Engineer: The target is a bacterial GIY-YIG domain-containing protein: MNEHHYTVYIVSNYLRTVLYTGVTNDIVRRMSEHKSGEQKGFTSRYRCYYLVYFEEFSDIRNAIAREKQLKRWHREWKLNLIKTQNPDMKDLSDEWFV

The starting nanobody, numbered sequentially along its chain, is: QLQLVETGGGLVKPGGSLRLSCVVSGFTYRYYVDAWVRQAPGKELEWVSSIKNFIGGTYYEDSVKGRFTISTDNAKNTLYLQMSSLKPEDTAVYYCARRHLLSLSREFDHWGQGTQVTVSS

This is the structural model for those sequences.
């Protein structure tokens, strides 16, 4: 018991005009759920199926704190963060399910 | 250290079958992609087949579809390539490789030493 993996992530709609921040212990399963459109909520309403950013954590409390911090950020601050590692805002999960 | 070791290569006649094994030891990623990549004499590396752990899904280069099958045995930490209907053009050194699924570069960062497959009369 010690291979905890928590992911704080940002998903976007196709045009990258909407951003959603979340946290999960299984980013691969979570992205499968988002792309399927079956889960009810914000990401299905705004079609946020494209993973544009993530950070990995071993400690759930740090992951939750980061997720809450990022949820409070202005859109422009999130865009600046995303572009430090993904300047083209590509879907980082685009090959996972094909 | 993550280590990959291929075995199972050898000499086989056209139309024959061979199963390659790649034993993985050491630390590994929670989400990864395994692949078989081959290099024929004097040619560039050519991707052959891939499998993604936890998600499933197997992928094949067009010239091997229907003839080769990639699989895993997680209990033995082993990746397999079952080759059948072998042709002389399948002659190559076959490598197994692994990369983190979440890797932004999507480059394989761990490789085996390779095993020789020779298809000849």
């Amino acid at each position: 018991m010690n291979e905890h993996h928590y992911t704080v992530y940002i998903v976007s709609n196709y045009l990258r005009t909407v951003l959603y921040t979340g946290v999960t212990n299984d980013i691969v399963r979570r992205m499968s759920e988002h792309k399927s459109g079956e889960q009810k909520g914000f990401t299905s309403r705004y079609r946020c199926y494209y993973l544009v950013y993530f950070e990995e954590f071993s400690d759930i409390r740090n992951a939750i704190a980061r997720e809450k911090q990022l949820k409070r950020w202005h859109r422009e601050w999130k865009l600046n963060l995303i572009k430090t590692q993904n300047p083209d805002m590509k879907d980082l999960s685009d090959e996972w399910f094909v | 250290q993550l280590q990959l070791v291929e075995t199972g290569g050898g000499l086989v006649k056209p139309g024959g079958s061979l199963r390659l094994s790649c034993v993985v030891s050491g630390f590994t990623y929670r989400y990864y992609v395994d692949a078989w990549v081959r290099q024929a004499p004097g040619k560039e590396l050519e991707w052959v087949s891939s499998i993604k752990n936890f998600i499933g899904g197997t992928y094949y280069e067009d010239s091997v579809k229907g003839r080769f099958t990639i699989s895993t045995d997680n209990a033995k930490n082993t990746l397999y390539l079952q080759m059948s209907s072998l042709k002389p053009e399948d002659t190559a050194v076959y490598y197994c490789a692994r990369r983190h699924l979440l890797s932004l570069s999507r480059e394989f960062d761990h490789w085996g030493q390779g095993t020789q497959v020779t298809v000849s009369s």

Analyst: All structures and binding outcomes here are predictions, and none has been tested by experiment.

Engineer: What does L104N do in the nanobody's CDR3?

Analyst: It is predicted to diminish binding, so the starting design remains the current lead. L104 rests against the target's F54 and L92, whereas the asparagine variant cannot be placed reliably. A polar amide is probably a poor match for those hydrophobic side chains.

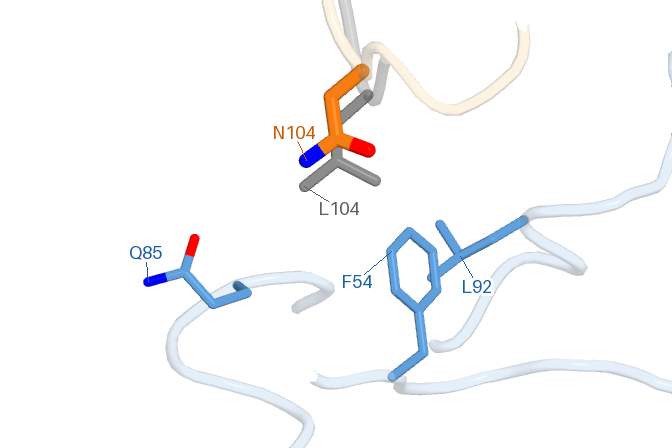
L104N beside target F54, Q85 and L92, with the old side chain in gray, the new one in orange and target residues in blue. Each close-up shows one of several predicted models, with close polar atoms joined by dashes; the text goes by what most predictions agree on, which may be fewer bonds.

Engineer: How about R30K in CDR1?

Analyst: The calculation favors it, and it becomes the current lead. Lysine keeps the salt bridge to target D26 but gives up arginine's contact with H5 and its hydrogen bond to the N25 backbone. Elsewhere, binder Y31 now lies against D26, and binder R106 gains a salt bridge to target E95. Those gains may outweigh the losses.

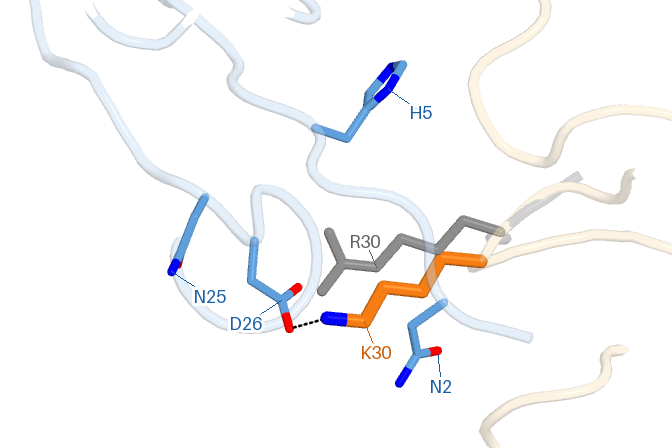
R30K with target N2, H5, N25 and D26.

Engineer: And the opposite exchange in CDR2, K52R?

Analyst: Predicted binding is far weaker. K52 donates hydrogen bonds to the target backbone at E95 and V98, and with arginine no dependable binding arrangement emerges. The charge is unchanged, which suggests that lysine's compact ammonium tip fits among these carbonyls better than a broad guanidinium group.

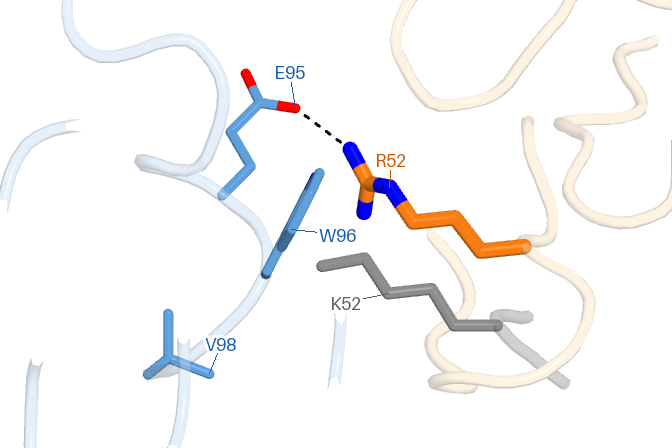
K52R with target E95, W96 and V98.

Engineer: What happens with R106L in CDR3?

Analyst: It is expected to reduce affinity sharply. R106 forms salt bridges with target D94 and E95, lies along E95 and hydrogen-bonds to the L92 backbone. A leucine side chain can supply none of those polar interactions, a likely reason why this variant has no well-defined position on the target.

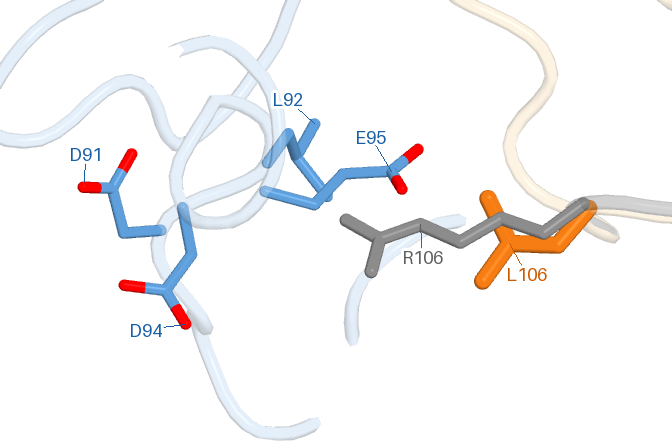
R106L near target D91, L92, D94 and E95.

Engineer: How does R99S fare in the same loop?

Analyst: It is strongly disfavored by the calculation. R99 pairs with the carboxylate of target E95, while the serine variant's placement is uncertain. Serine is short and neutral, so it presumably lacks both the reach and the charge for that pairing.

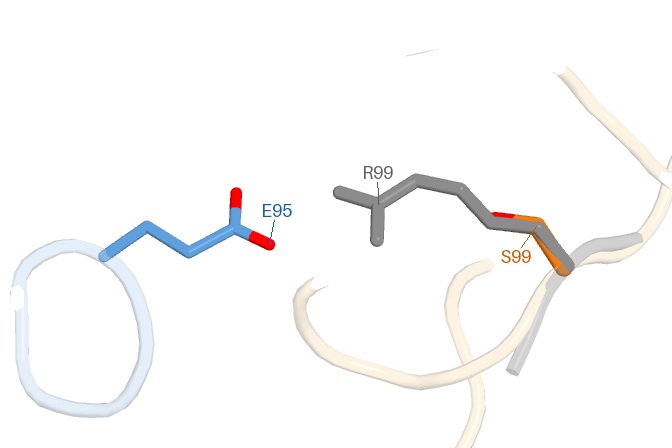
R99S, laid onto the earlier design's pose, with target E95.

Engineer: What about its neighbor, with H100R?

Analyst: That is predicted to boost binding, making R30K/H100R the current lead. Histidine only grazes target E56, but arginine, longer and reliably positive, forms a salt bridge with it. The backbone of binder L101 also regains a hydrogen bond to target W96 that is seen in the starting design. The added charge pair may help seat CDR3.

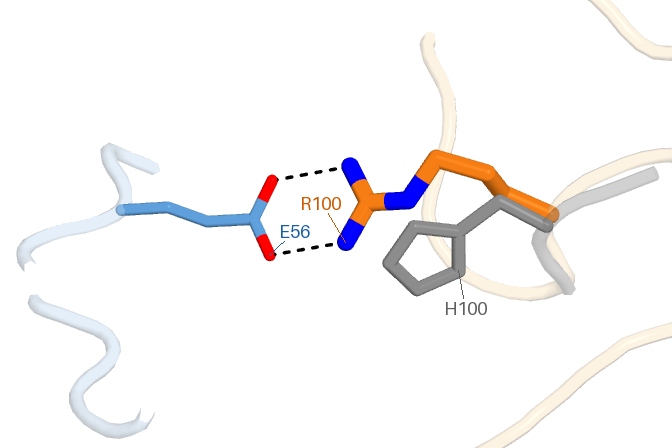
H100R with target E56.

Engineer: Back in CDR2, what does K52T give?

Analyst: Weaker predicted binding. In the current lead, K52 hydrogen-bonds to the backbone of target E95, but threonine makes no lasting contact, probably because it is too short. Binder Y59 moves its hydrogen bond from the target's V98 backbone to that of E95, and binder L101 loses its bond to W96.

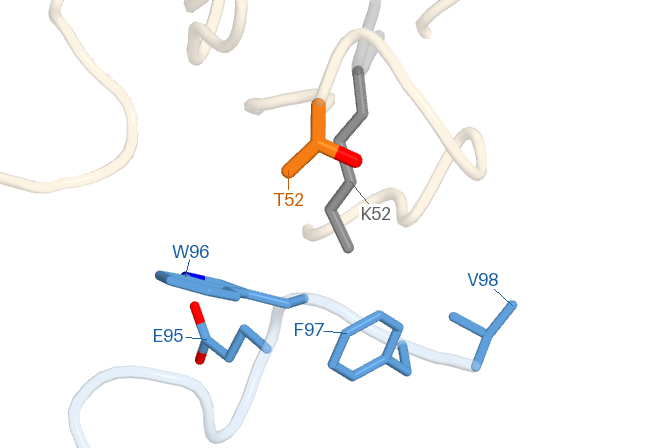
K52T beside target E95, W96, F97 and V98.

Engineer: And a large aromatic there, K52W?

Analyst: It is disfavored by the calculation. Tryptophan leans on target E95 without making lysine's backbone hydrogen bond. The bonds from binder Y59 to target V98 and from binder L101 to target W96 disappear too. The ring's contact seems insufficient to repay those losses.

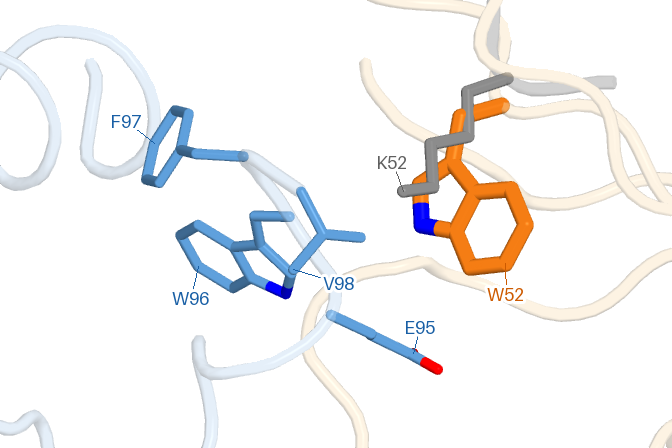
K52W with target E95, W96, F97 and V98.

Engineer: What is the outcome for Y31F in CDR1?

Analyst: It is predicted to diminish binding greatly. Y31 sits against target D26 and V28 and hydrogen-bonds to D26, while the phenylalanine variant yields no trustworthy complex. Only the hydroxyl is removed, so that hydrogen bond is probably an important part of tyrosine's contribution.

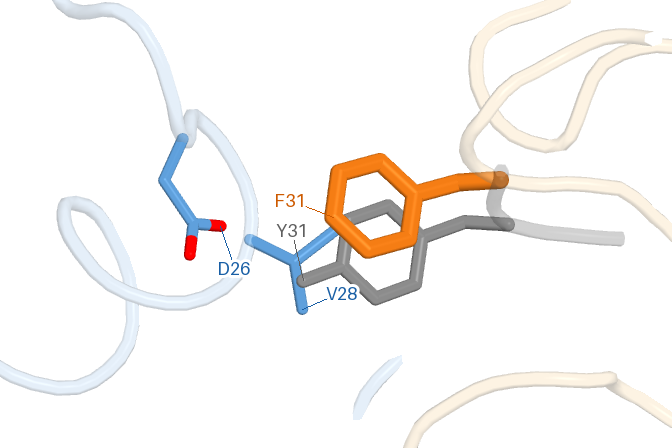
Y31F with target D26 and V28.

Engineer: How does K52R fare now that the binder carries R100?

Analyst: It is again expected to reduce affinity severely. Lysine bonds to the target's E95 backbone, whereas arginine leaves the binding geometry unresolved. The same result in two backgrounds points to a local problem of fit.

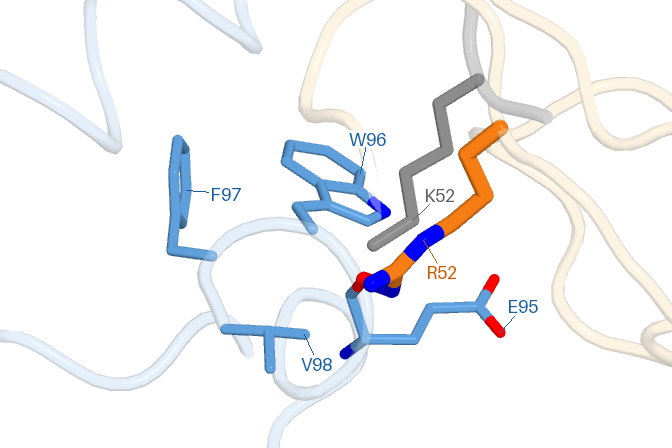
K52R among target E95, W96, F97 and V98.

Engineer: And K52H?

Analyst: The calculation strongly disfavors it. Histidine does keep the hydrogen bond to the target's E95 backbone and also presses against that residue, but binder Y59 loses its bond to the V98 backbone. These contacts don't fully explain so large a drop. Histidine is mostly neutral, so the loss of charge may contribute.

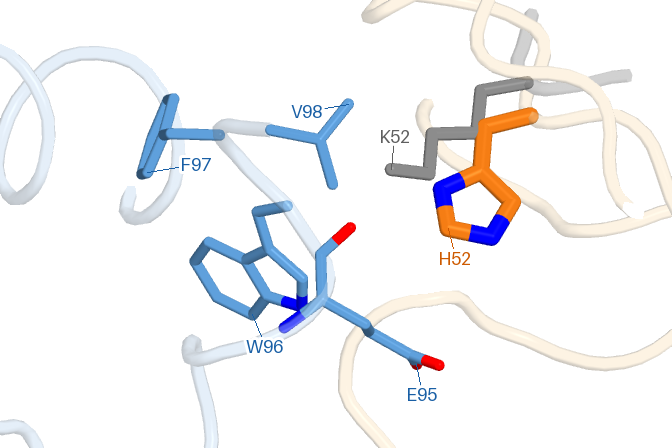
K52H near target E95, W96, F97 and V98.

Engineer: What does tyrosine do there, in K52Y?

Analyst: Predicted binding is weaker, so K52 stays. Tyrosine hydrogen-bonds to target E95 and lies against E95 and W96. However, binder R99 loses its salt bridge to E95, binder L101 loses its bond to W96, and binder Y59 switches from the V98 backbone to that of E95. The new contacts apparently come at the expense of the surrounding network.

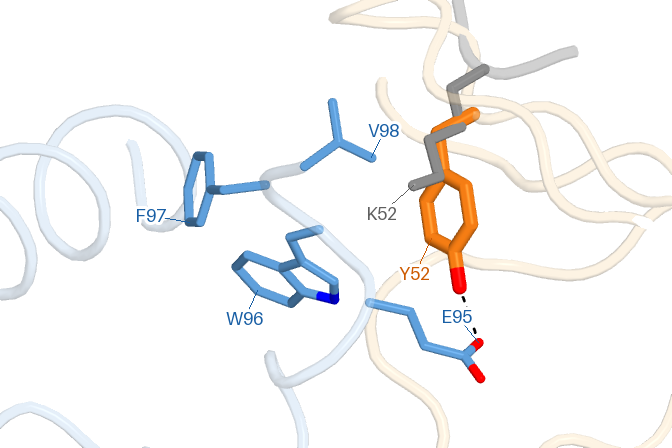
K52Y alongside target E95, W96, F97 and V98.

Engineer: Turning to CDR3, what about L102W?

Analyst: That substitution is expected to reduce affinity greatly. L102 nestles against target F54, E56 and W96, and the tryptophan variant finds no convincing placement. The space between those residues probably accommodates leucine but not a rigid double ring.

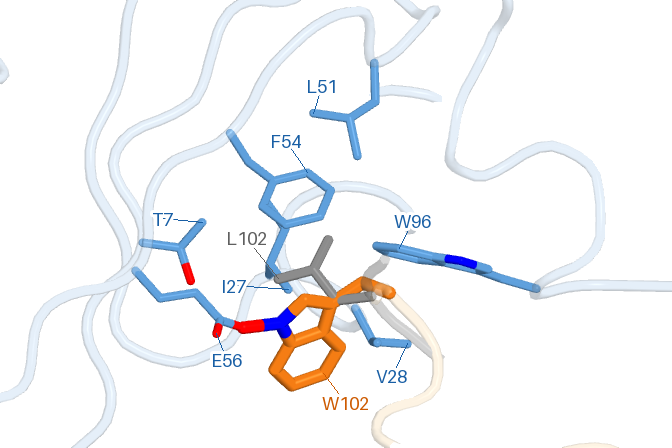
L102W with target T7, I27, V28, L51, F54, E56 and W96.

Engineer: And S103G, one position along?

Analyst: It is predicted to diminish binding. Serine only brushes target F54 and L92, and glycine has no persistent contact. Next door, binder L102 trades its contact with target E56 for one with I27. Glycine may loosen the loop, so even a residue with little direct contact could matter to how its neighbors sit.

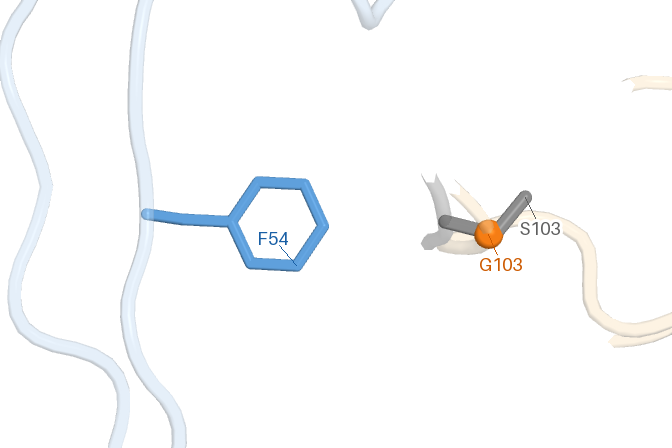
S103G beside target F54.

Engineer: How does L101F compare with the current lead?

Analyst: Its predicted binding is much weaker. L101 in CDR3 rests on target W96 and hydrogen-bonds to it through its own backbone. With phenylalanine the complex is poorly defined, perhaps because the larger ring keeps the loop from settling close to W96.

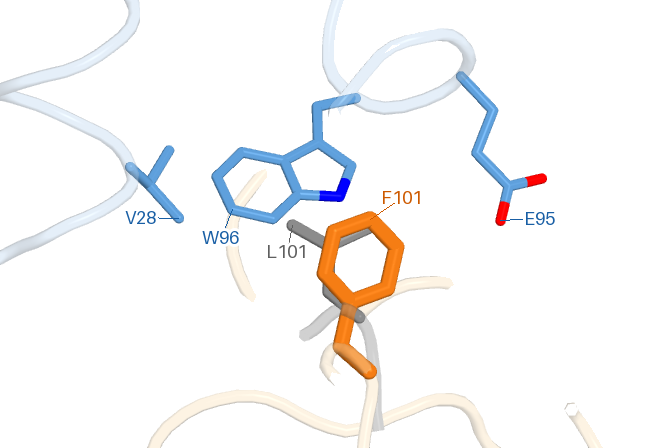
L101F with target V28, E95 and W96.

Engineer: What about Y31L in CDR1?

Analyst: It is heavily disfavored by the calculation, and no reliable bound structure results. Leucine has neither the hydroxyl to bond with target D26 nor the flat ring that covers D26 and V28. Taken with Y31F, this suggests that hydrophobic contact alone is not enough here.

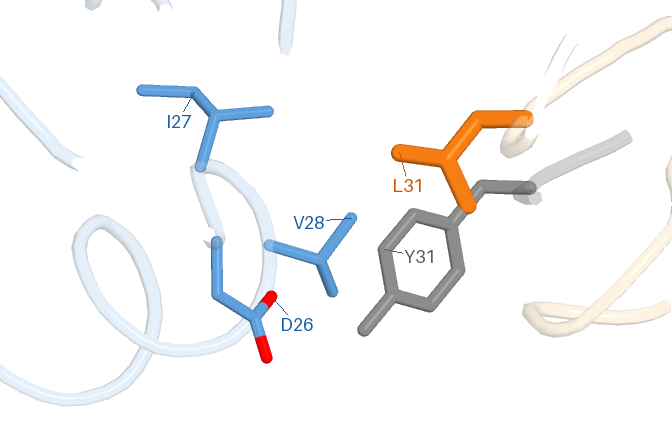
Y31L near target D26, I27 and V28.

Engineer: What does L101I do in CDR3?

Analyst: It is expected to enhance affinity, and R30K/H100R/L101I becomes the current lead. Isoleucine keeps both the backbone hydrogen bond and the side-chain contact with target W96, so the contacts don't explain the gain. Branching nearer the backbone might steady the loop without adding bulk.

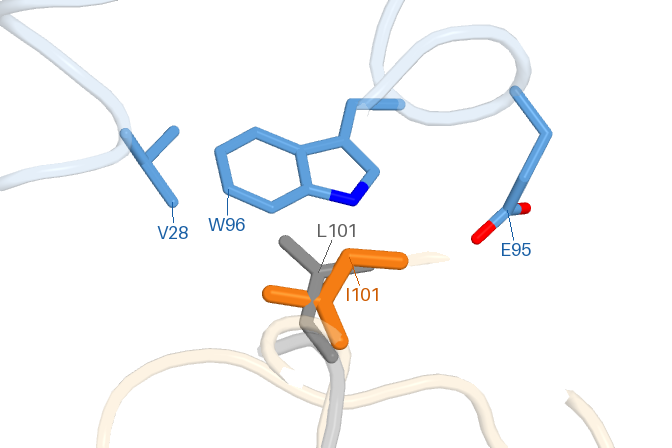
L101I beside target V28, E95 and W96.

Engineer: And restoring histidine next to it, with R100H?

Analyst: Predicted binding is far weaker. The substitution removes the arginine that pairs with target E56, and the nanobody's placement becomes uncertain. That supports a role for the salt bridge, though earlier designs with H100 and L101 do have a defined placement, so the cost may depend on the background.

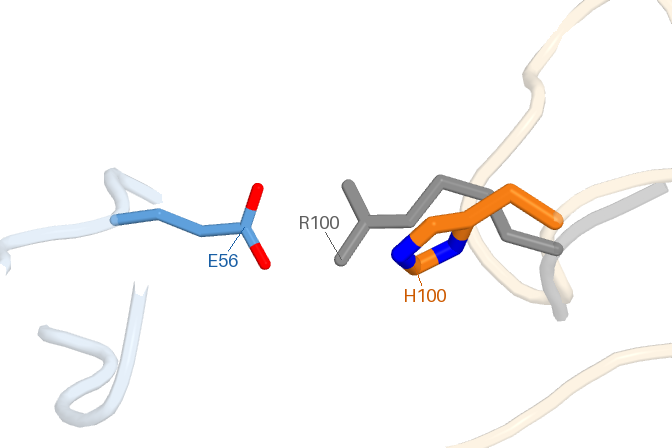
R100H with target E56.

Engineer: How does I101W fare?

Analyst: It is predicted to diminish binding sharply. Tryptophan touches target V28 and W96, but the backbone hydrogen bond to W96 is lost and the nanobody shifts. The binder's own F54, in CDR2, loses contact with target V28, W96 and F97. As with phenylalanine at 101, the aromatic side chain appears too bulky.

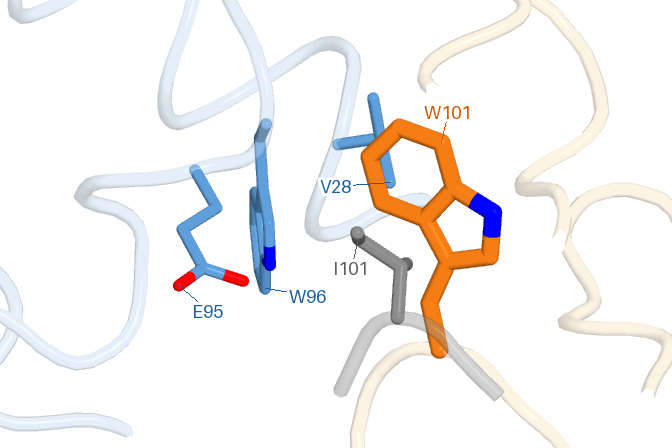
I101W near target V28, E95 and W96.

Engineer: Which design is best overall?

Analyst: R30K/H100R/L101I, whose predicted binding is far stronger than the start's, with moderate confidence in the modelled interface. Its sequence is: QLQLVETGGGLVKPGGSLRLSCVVSGFTYKYYVDAWVRQAPGKELEWVSSIKNFIGGTYYEDSVKGRFTISTDNAKNTLYLQMSSLKPEDTAVYYCARRRILSLSREFDHWGQGTQVTVSS

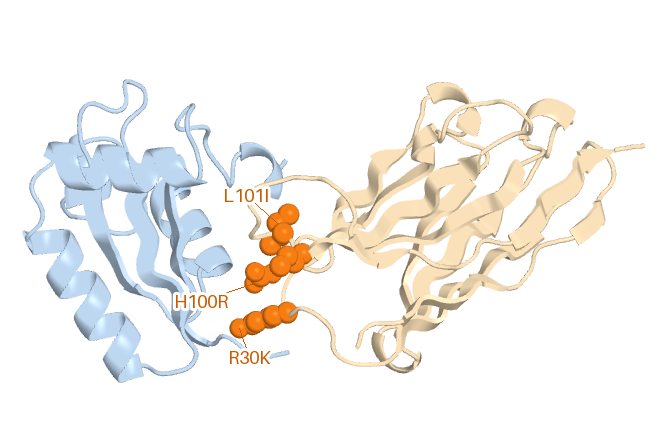
The whole final complex, with the target in pale blue, the binder in pale orange and the side chains from R30K/H100R/L101I as orange spheres.

Engineer: What does this target want from a binder?

Analyst: The predictions favor positive side chains facing its acidic residues: binder K30 at target D26, R100 at E56, R99 at E95, and R106 at D94 and E95. At binder position 52 they prefer lysine to every alternative tried, and in the final model it forms a salt bridge with target E95 and bonds to the E95 and V98 backbone. Binder tyrosines add hydrogen bonds, Y31 to target D26 and Y59 to the V98 backbone.

For the hydrophobic surface, they favor medium-sized aliphatic side chains in CDR3: I101 on target W96, L102 on target F54 and W96, and L104 on target F54 and L92. The binder's F54 and I55 cover target F97, though no variant tests them.

In the binder, the predictions argue against aromatic bulk at 101 or 102, glycine at 103, a polar amide at 104, losing the hydroxyl at 31, and removing the arginines at 99, 100 or 106. They also caution against treating lysine and arginine as interchangeable, since lysine is favored at both 30 and 52.